# Designing a nanobody against a PemK/MazF family toxin

The target is a PemK/MazF family toxin from a type II toxin-antitoxin system of Hyphomicrobiales.

Target sequence, possibly one domain of the protein: MTIGFVPRRGLILVCNYDMARVPPEMRKTRRAVVMSPRSHNRRHGHGPGRCLVVPFSASAPPSLTPADIPFPAGIYGSLTVPTWAICAAVMSVSHDRLNRVVAGGTGLDESLSVTDMSRLEMGLLHALGMPPTPAR

Starting nanobody sequence: EVQLVESGGGLVQPGGSLRLSCAASGRTSSVDYMGWFRQAPGQEREFVALINLRTGTTDYSDSAKGRFTISRDNAKNTVYLQMNSLKPEDTGVYFCAAKETKGDYLDYWGQGTQVTVSS

Predicted structure:
Amino acid sequence: MTIGFVPRRGLILVCNYDMARVPPEMRKTRRAVVMSPRSHNRRHGHGPGRCLVVPFSASAPPSLTPADIPFPAGIYGSLTVPTWAICAAVMSVSHDRLNRVVAGGTGLDESLSVTDMSRLEMGLLHALGMPPTPAR
Amino acid sequence: EVQLVESGGGLVQPGGSLRLSCAASGRTSSVDYMGWFRQAPGQEREFVALINLRTGTTDYSDSAKGRFTISRDNAKNTVYLQMNSLKPEDTGVYFCAAKETKGDYLDYWGQGTQVTVSS
Repeated sequence: MTIGFVPRRGLILVCNYDMARVPPEMRKTRRAVVMSPRSHNRRHGHGPGRCLVVPFSASAPPSLTPADIPFPAGIYGSLTVPTWAICAAVMSVSHDRLNRVVAGGTGLDESLSVTDMSRLEMGLLHALGMPPTPAR
Repeated sequence: EVQLVESGGGLVQPGGSLRLSCAASGRTSSVDYMGWFRQAPGQEREFVALINLRTGTTDYSDSAKGRFTISRDNAKNTVYLQMNSLKPEDTGVYFCAAKETKGDYLDYWGQGTQVTVSS
């Protein structure tokens, strides 16, 4: 049941990575967080739009980098076990890959905090090879 | 499939104690995490405690630290939540949850057991 709404930045959703993937791209259905602002995520009429997402993985990366952002269990209801945001796996996805997180039969409407979004933004800069320097 | 059955809920006075049990059945050898969540009326389900069944490593919410202890009995496929120094704000339905090794989330949930803390 894909989303029919425009997702906001910070929203945690379920993303299906198994469709049309080529290894070593992310696989499985995973939690993912919307990184792009709502204004960039608009739908195309009645059809799906796109957005940029970063996936979570409960498997520790084999070699941690600043682009791998750890989260303890349960700090967010959507993130039920210890997990990492894998910023180097950022992807533009159709809304048709995305569903709400459901916990105990209840759909969640949960966003990362501003502080946690800043951690991911810095991870994305690292993944792009960009220094954490403010624009002049 | 994995089935989870909670027990041990009830009515208790503030400052009292309860021990919750969660018995797992079915394909339990593939389960690597079990934990407890709770839900008060009108509120979102919230994390309480988690245990890694392979390592014994535990995690607790801030509200549970120092008062609650999660433990396991792997021979019985059972986890326990010892709740001490109970407060009225601990009132709610307590759900057991489990994760298989191949998954990234707690996908199996029990029906819940009611805990009521009131004087």

The site on the target combines a basic patch (Lys28 in a loop, Arg30 and Arg31 in a strand) with uncharged loop residues, including Ala58, Gly74, Thr80, Val81 and Pro82. The nanobody meets it with its framework and its three variable loops, CDR1 to CDR3. Numbering is sequential along each chain, and every substitution is in the binder.

All structures and binding effects here are computed, not measured.

## Candidate 1

What happens when Tyr33→Trp enlarges an aromatic side chain in CDR1?

Result: Predicted affinity is much lower than for the starting design. Tyr33 rests against the target's Val81 and Pro82, whereas the tryptophan variant cannot be placed reliably on the target. The larger ring may fit this nonpolar patch poorly.

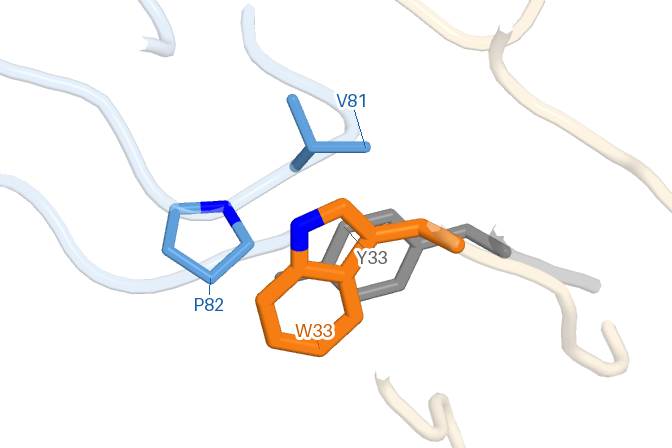
Tyr33→Trp beside target Val81 and Pro82, with the old side chain gray, the new one orange and target residues blue. These views use one predicted model apiece and draw its polar contacts as dashes; the text follows the consensus of the predictions, so the two can differ.

## Candidate 2

How does a much smaller side chain fare in the same place, with Tyr33→Ala?

Result: Computed binding goes down sharply. No dependable model of the complex emerges, and alanine is probably too short to cover the target's Val81 and Pro82. Together with the tryptophan result, this suggests a preference for something of tyrosine's size and shape.

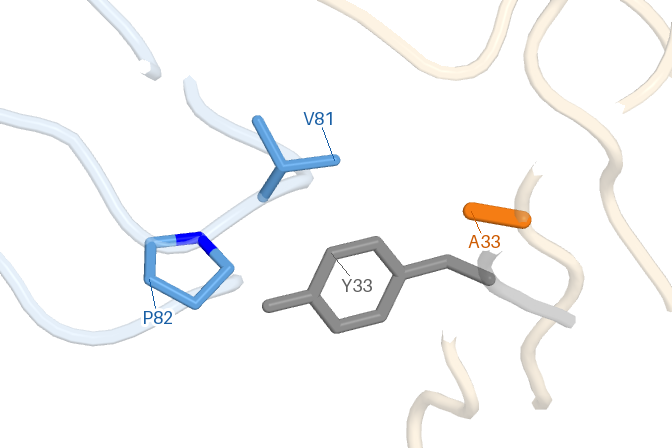
Tyr33→Ala with target Val81 and Pro82.

## Candidate 3

What follows from pairing Ser29→Phe in CDR1 with Asp104→Glu in CDR3?

Result: The pair is predicted to strengthen binding, and both substitutions are carried forward. Binder position 29 has no consistent target contact before or after. Asp104 forms salt bridges with the target's Lys28 and Arg30 and touches Ala58. Glu104 keeps the bridges, lies against both basic residues and hydrogen-bonds to the Ala58 backbone.

Glutamate's extra methylene plausibly gives it a better reach, but neither substitution is tested alone, so the credit cannot be assigned.

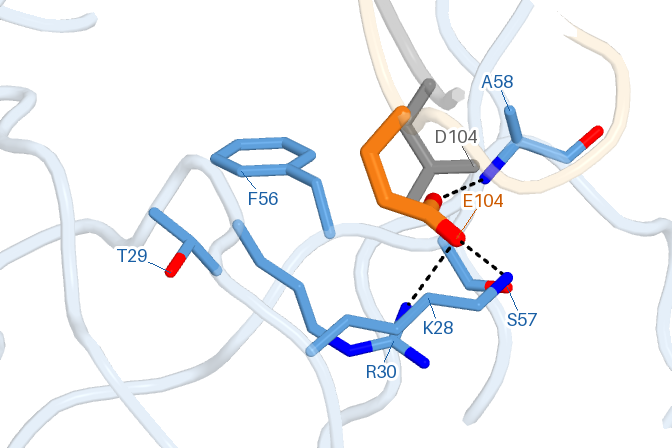
Asp104→Glu among target residues including Lys28, Arg30 and Ala58.

## Candidate 4

What is the effect of Lys99→Gly, which removes a side chain near the start of CDR3?

Result: The substitution is predicted to be highly damaging relative to the best design so far. Lys99 leans on the target's Val81, and with glycine the binder's placement becomes uncertain. Although charged at its tip, lysine has a long hydrocarbon stem that can cover nonpolar surface. Glycine gives that up and may also loosen the loop.

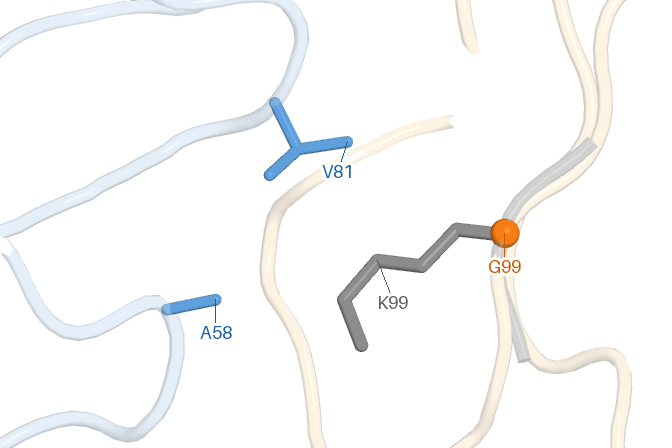
Lys99→Gly laid onto the earlier design's pose, with target Ala58 and Val81.

## Candidate 5

How does Tyr33→Trp behave now that the binder carries Phe29 and Glu104?

Result: Again, predicted affinity is far lower. This time the contacts can be compared: tyrosine touches both Val81 and Pro82 of the target, while tryptophan keeps only Pro82. A bigger ring does not necessarily cover more of the target.

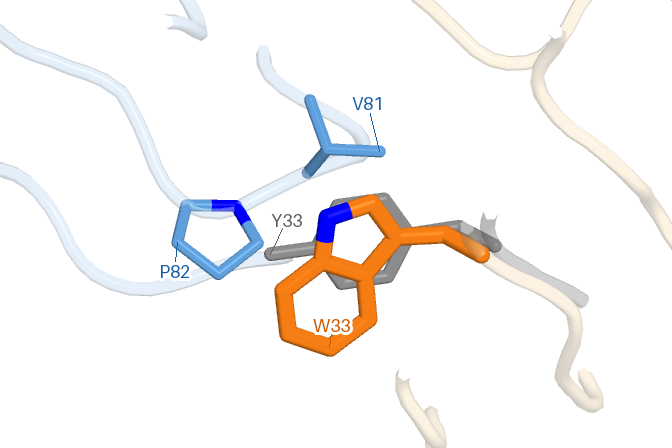
Tyr33→Trp next to target Val81 and Pro82.

## Candidate 6

What do the adjacent CDR3 substitutions Gly103→Arg and Glu104→Tyr do together?

Result: They are predicted to be strongly deleterious. Gly103 only grazes the target's Ala58, while Glu104 pairs with Lys28 and Arg30, and the variant has no trustworthy bound arrangement. Removing a negative charge and adding a positive one near a basic patch is likely unfavorable, though the two effects cannot be separated.

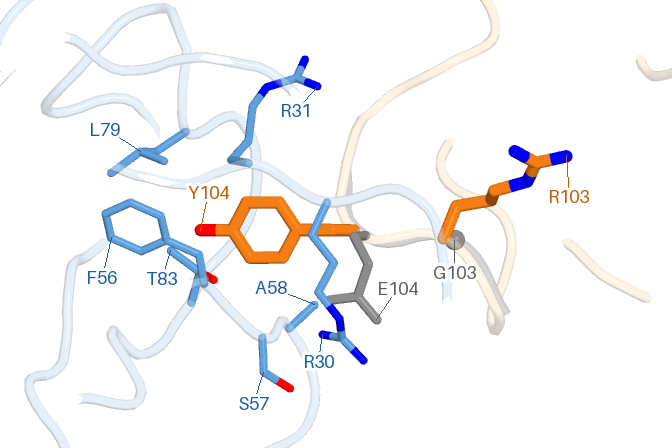
Gly103→Arg and Glu104→Tyr overlaid on the earlier pose, with target residues including Arg30, Arg31 and Ala58.

## Candidate 7

What if only the glycine changes, through Gly103→Pro?

Result: Computed binding goes down steeply. The complex cannot be modelled with confidence, and glycine's faint contact with the target's Ala58 hardly explains so large a loss. Proline restricts the backbone, so it may prevent a CDR3 shape that glycine allows.

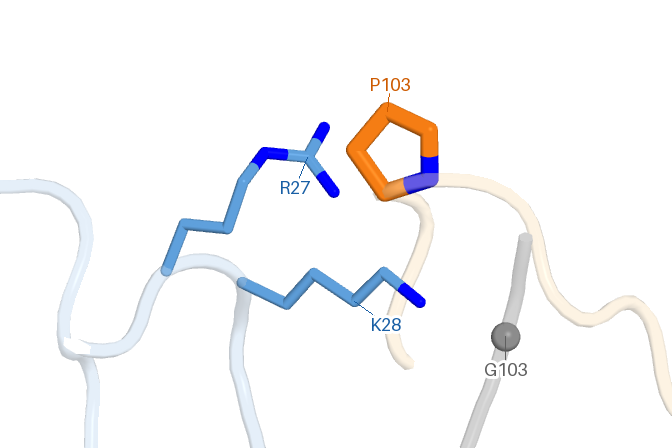
Gly103→Pro placed on the earlier pose, with target Arg27 and Lys28.

## Candidate 8

Further along CDR3, what comes of exchanging one aromatic residue for another with Tyr105→Trp?

Result: The substitution is predicted to be roughly neutral and is not kept. Tyr105 lies against the target's Arg31, and tryptophan spreads across Thr29 and Arg30 as well. Touching more of this strand brings no evident benefit.

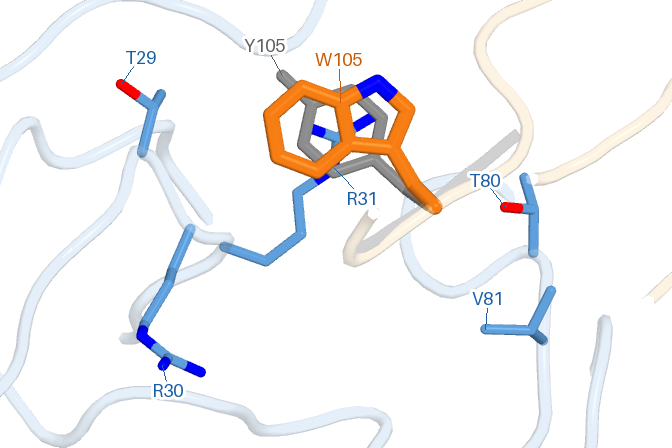
Tyr105→Trp with target Thr29, Arg30, Arg31, Thr80 and Val81.

## Candidate 9

How does the design respond to Leu50→Trp in CDR2 combined with Glu104→Gln in CDR3?

Result: The combination is predicted to weaken binding greatly. Leu50 nestles against the target's Val81 and Pro82, and Glu104 bridges to Lys28 and Arg30, but the variant's contacts cannot be established. Tryptophan may crowd the nonpolar patch, while glutamine removes a charge. This candidate alone cannot show which matters more.

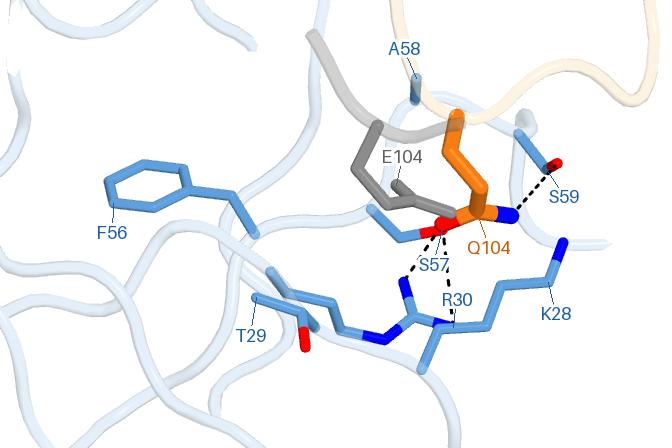
Glu104→Gln with target residues including Lys28, Arg30, Ala58 and Ser59.

## Candidate 10

What does Glu104→Gln do by itself?

Result: Predicted affinity is lower. Glutamine still touches the target's Arg30 and hydrogen-bonds to it and to the Ala58 backbone, but the salt bridges and the Lys28 contact disappear. Since the two side chains are nearly the same shape, charge is the likely difference. The loss is milder than in candidate 9, suggesting that Trp50 adds harm there.

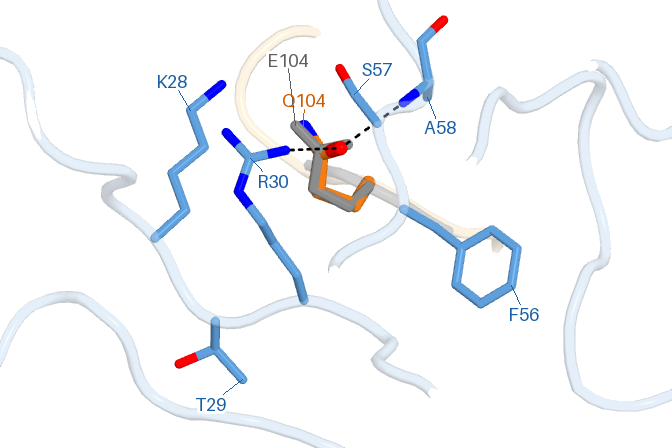
Glu104→Gln amid target residues including Lys28, Arg30 and Ala58.

## Candidate 11

What happens when Leu106→Lys puts a charged side chain into CDR3?

Result: This is predicted to be severely damaging. Leu106 sits against the target's Thr80 and Val81, and its backbone hydrogen-bonds to Thr80. With lysine, the binder finds no convincing position, perhaps because partly burying a charge against these uncharged residues is costly.

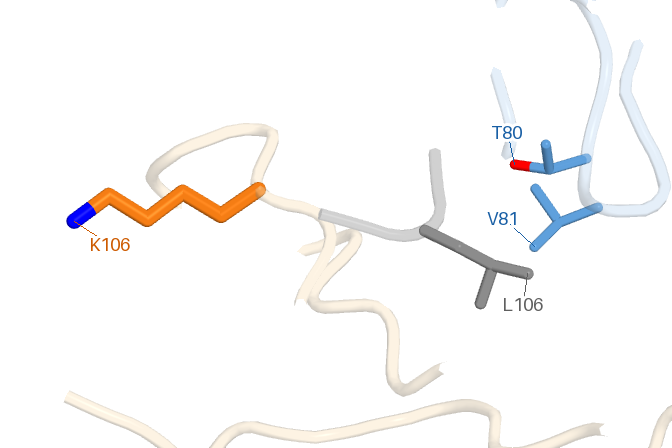
Leu106→Lys superimposed on the earlier pose, with target Thr80 and Val81.

## Candidate 12

In CDR1, what is the effect of Val31→Thr, which swaps a methyl group for a hydroxyl?

Result: Computed binding goes up, and Thr31 joins Phe29 and Glu104 in the best design so far. Neither valine nor threonine makes lasting contact with the target, so the contacts do not explain the gain. An indirect effect on the loop's shape or solvation is possible.

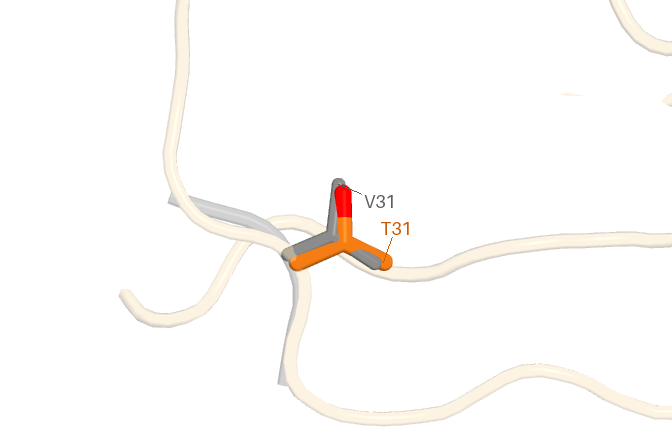
Val31→Thr, with no target residue near enough to be drawn.

## Candidate 13

How does Tyr105→Ser fare, trading a CDR3 ring for a small polar side chain?

Result: The trade is predicted to be beneficial, and Ser105 is kept. Where tyrosine rests against the target's Arg31, serine forms a hydrogen bond with it. Given that tryptophan's broader contact changes little, a well-placed hydroxyl seems to suit this spot better than aromatic surface does.

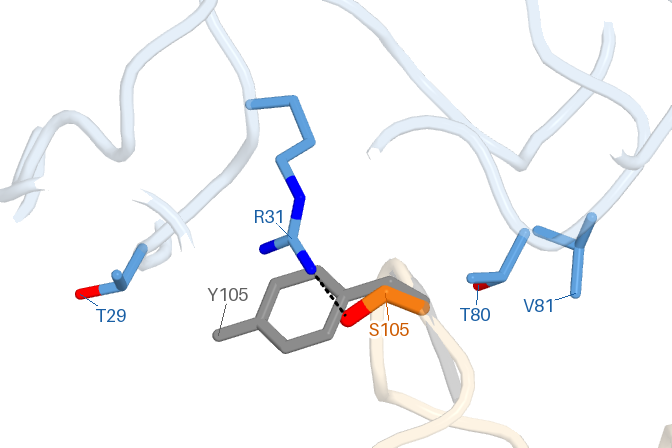
Tyr105→Ser with target Thr29, Arg31, Thr80 and Val81.

## Candidate 14

With Ser105 in place, what does the nonpolar substitution Glu104→Leu do next door?

Result: Predicted affinity is much lower. No reliable complex is obtained, and leucine's side chain could supply neither glutamate's salt bridges to the target's Lys28 and Arg30 nor its hydrogen bond to Ala58. This fits the earlier signs that the position favors an acid.

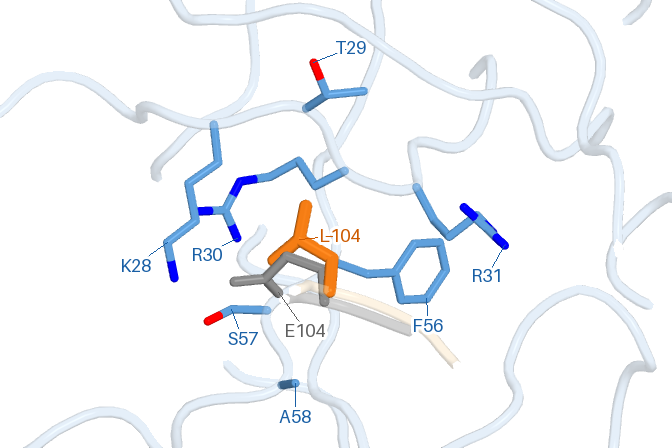
Glu104→Leu set onto the earlier pose, with target residues including Lys28, Arg30 and Ala58.

## Candidate 15

What follows when Gly103→Tyr adds a ring to CDR3?

Result: It is predicted to weaken binding substantially. Glycine just brushes the target's Ala58, and tyrosine gains no stable contact. Elsewhere, the binder's framework loses the hydrogen bonds from Arg45 to the backbone of target Ala103 and Gly104, along with the contact between Trp109 and target Ala103.

A reshaped loop may be shifting the whole nanobody. As with proline, the result suggests that glycine matters for conformation.

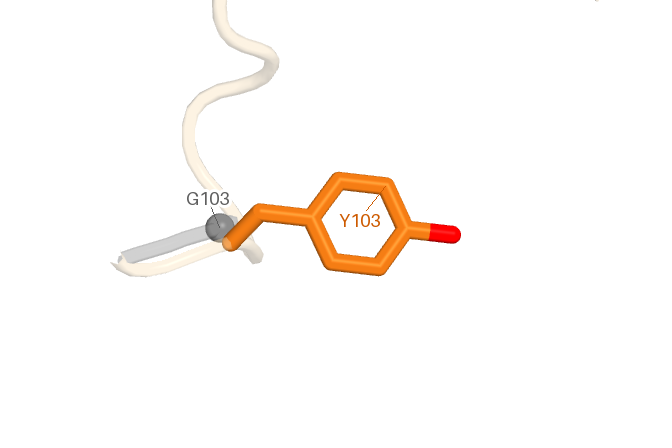
Gly103→Tyr, with no target residue within drawing distance.

## Candidate 16

What happens if CDR3 position 106 stays nonpolar but turns aromatic, with Leu106→Phe?

Result: Computed binding goes down, so leucine stays. Phenylalanine preserves the contacts with the target's Thr80 and Val81, including the backbone hydrogen bond. However, the binder's Tyr33 loses target Val81, and its Arg45 loses the hydrogen bonds to target Ala103 and Gly104. The bulkier ring may fit locally at the expense of the wider interface.

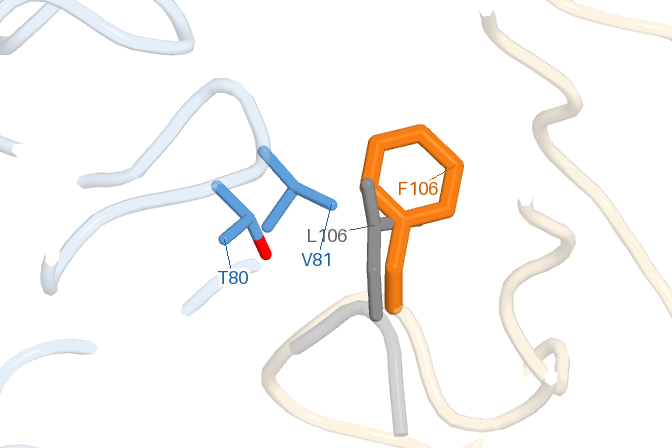
Leu106→Phe beside target Thr80 and Val81.

## The final design and what the target favors

The best design overall is candidate 13, carrying Ser29→Phe, Val31→Thr, Asp104→Glu and Tyr105→Ser. Its predicted affinity is much higher than that of the starting nanobody, and its interface is modelled with confidence.

Final sequence: EVQLVESGGGLVQPGGSLRLSCAASGRTFSTDYMGWFRQAPGQEREFVALINLRTGTTDYSDSAKGRFTISRDNAKNTVYLQMNSLKPEDTGVYFCAAKETKGESLDYWGQGTQVTVSS

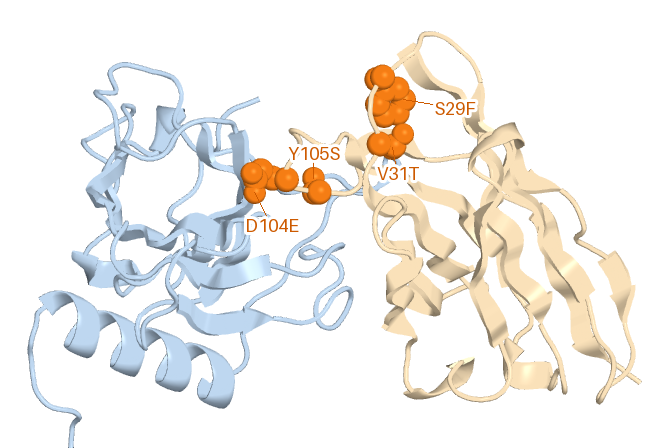
The whole final complex, with the target pale blue, the binder pale orange and side chains that differ from the start as orange spheres.

At the target's basic patch, the predictions favor an acid at binder position 104, where glutamate reaches Lys28, Arg30 and the Ala58 backbone. Beside it, they favor a small hydrogen-bonding serine at 105, facing target Arg31. The backbone of the binder's Lys102 also bonds to target Lys28.

Around the target's Thr80, Val81 and Pro82, they favor closely fitted nonpolar surface: the ring of Tyr33, the leucines at 50 and 106, and probably the stem of Lys99. The framework residues Phe37, Phe47, Arg45 and Trp109 complete the modelled interface, though none is varied here. Away from the target, Thr31 is favored, while Phe29 has no separate evidence of its own.

The predictions argue against removing the charge at 104, replacing the binder's Gly103, shrinking Tyr33 or Lys99 drastically, or putting lysine at 106. They also disfavor extra bulk at 33, at 106 and probably at 50, where fit appears to matter more than size.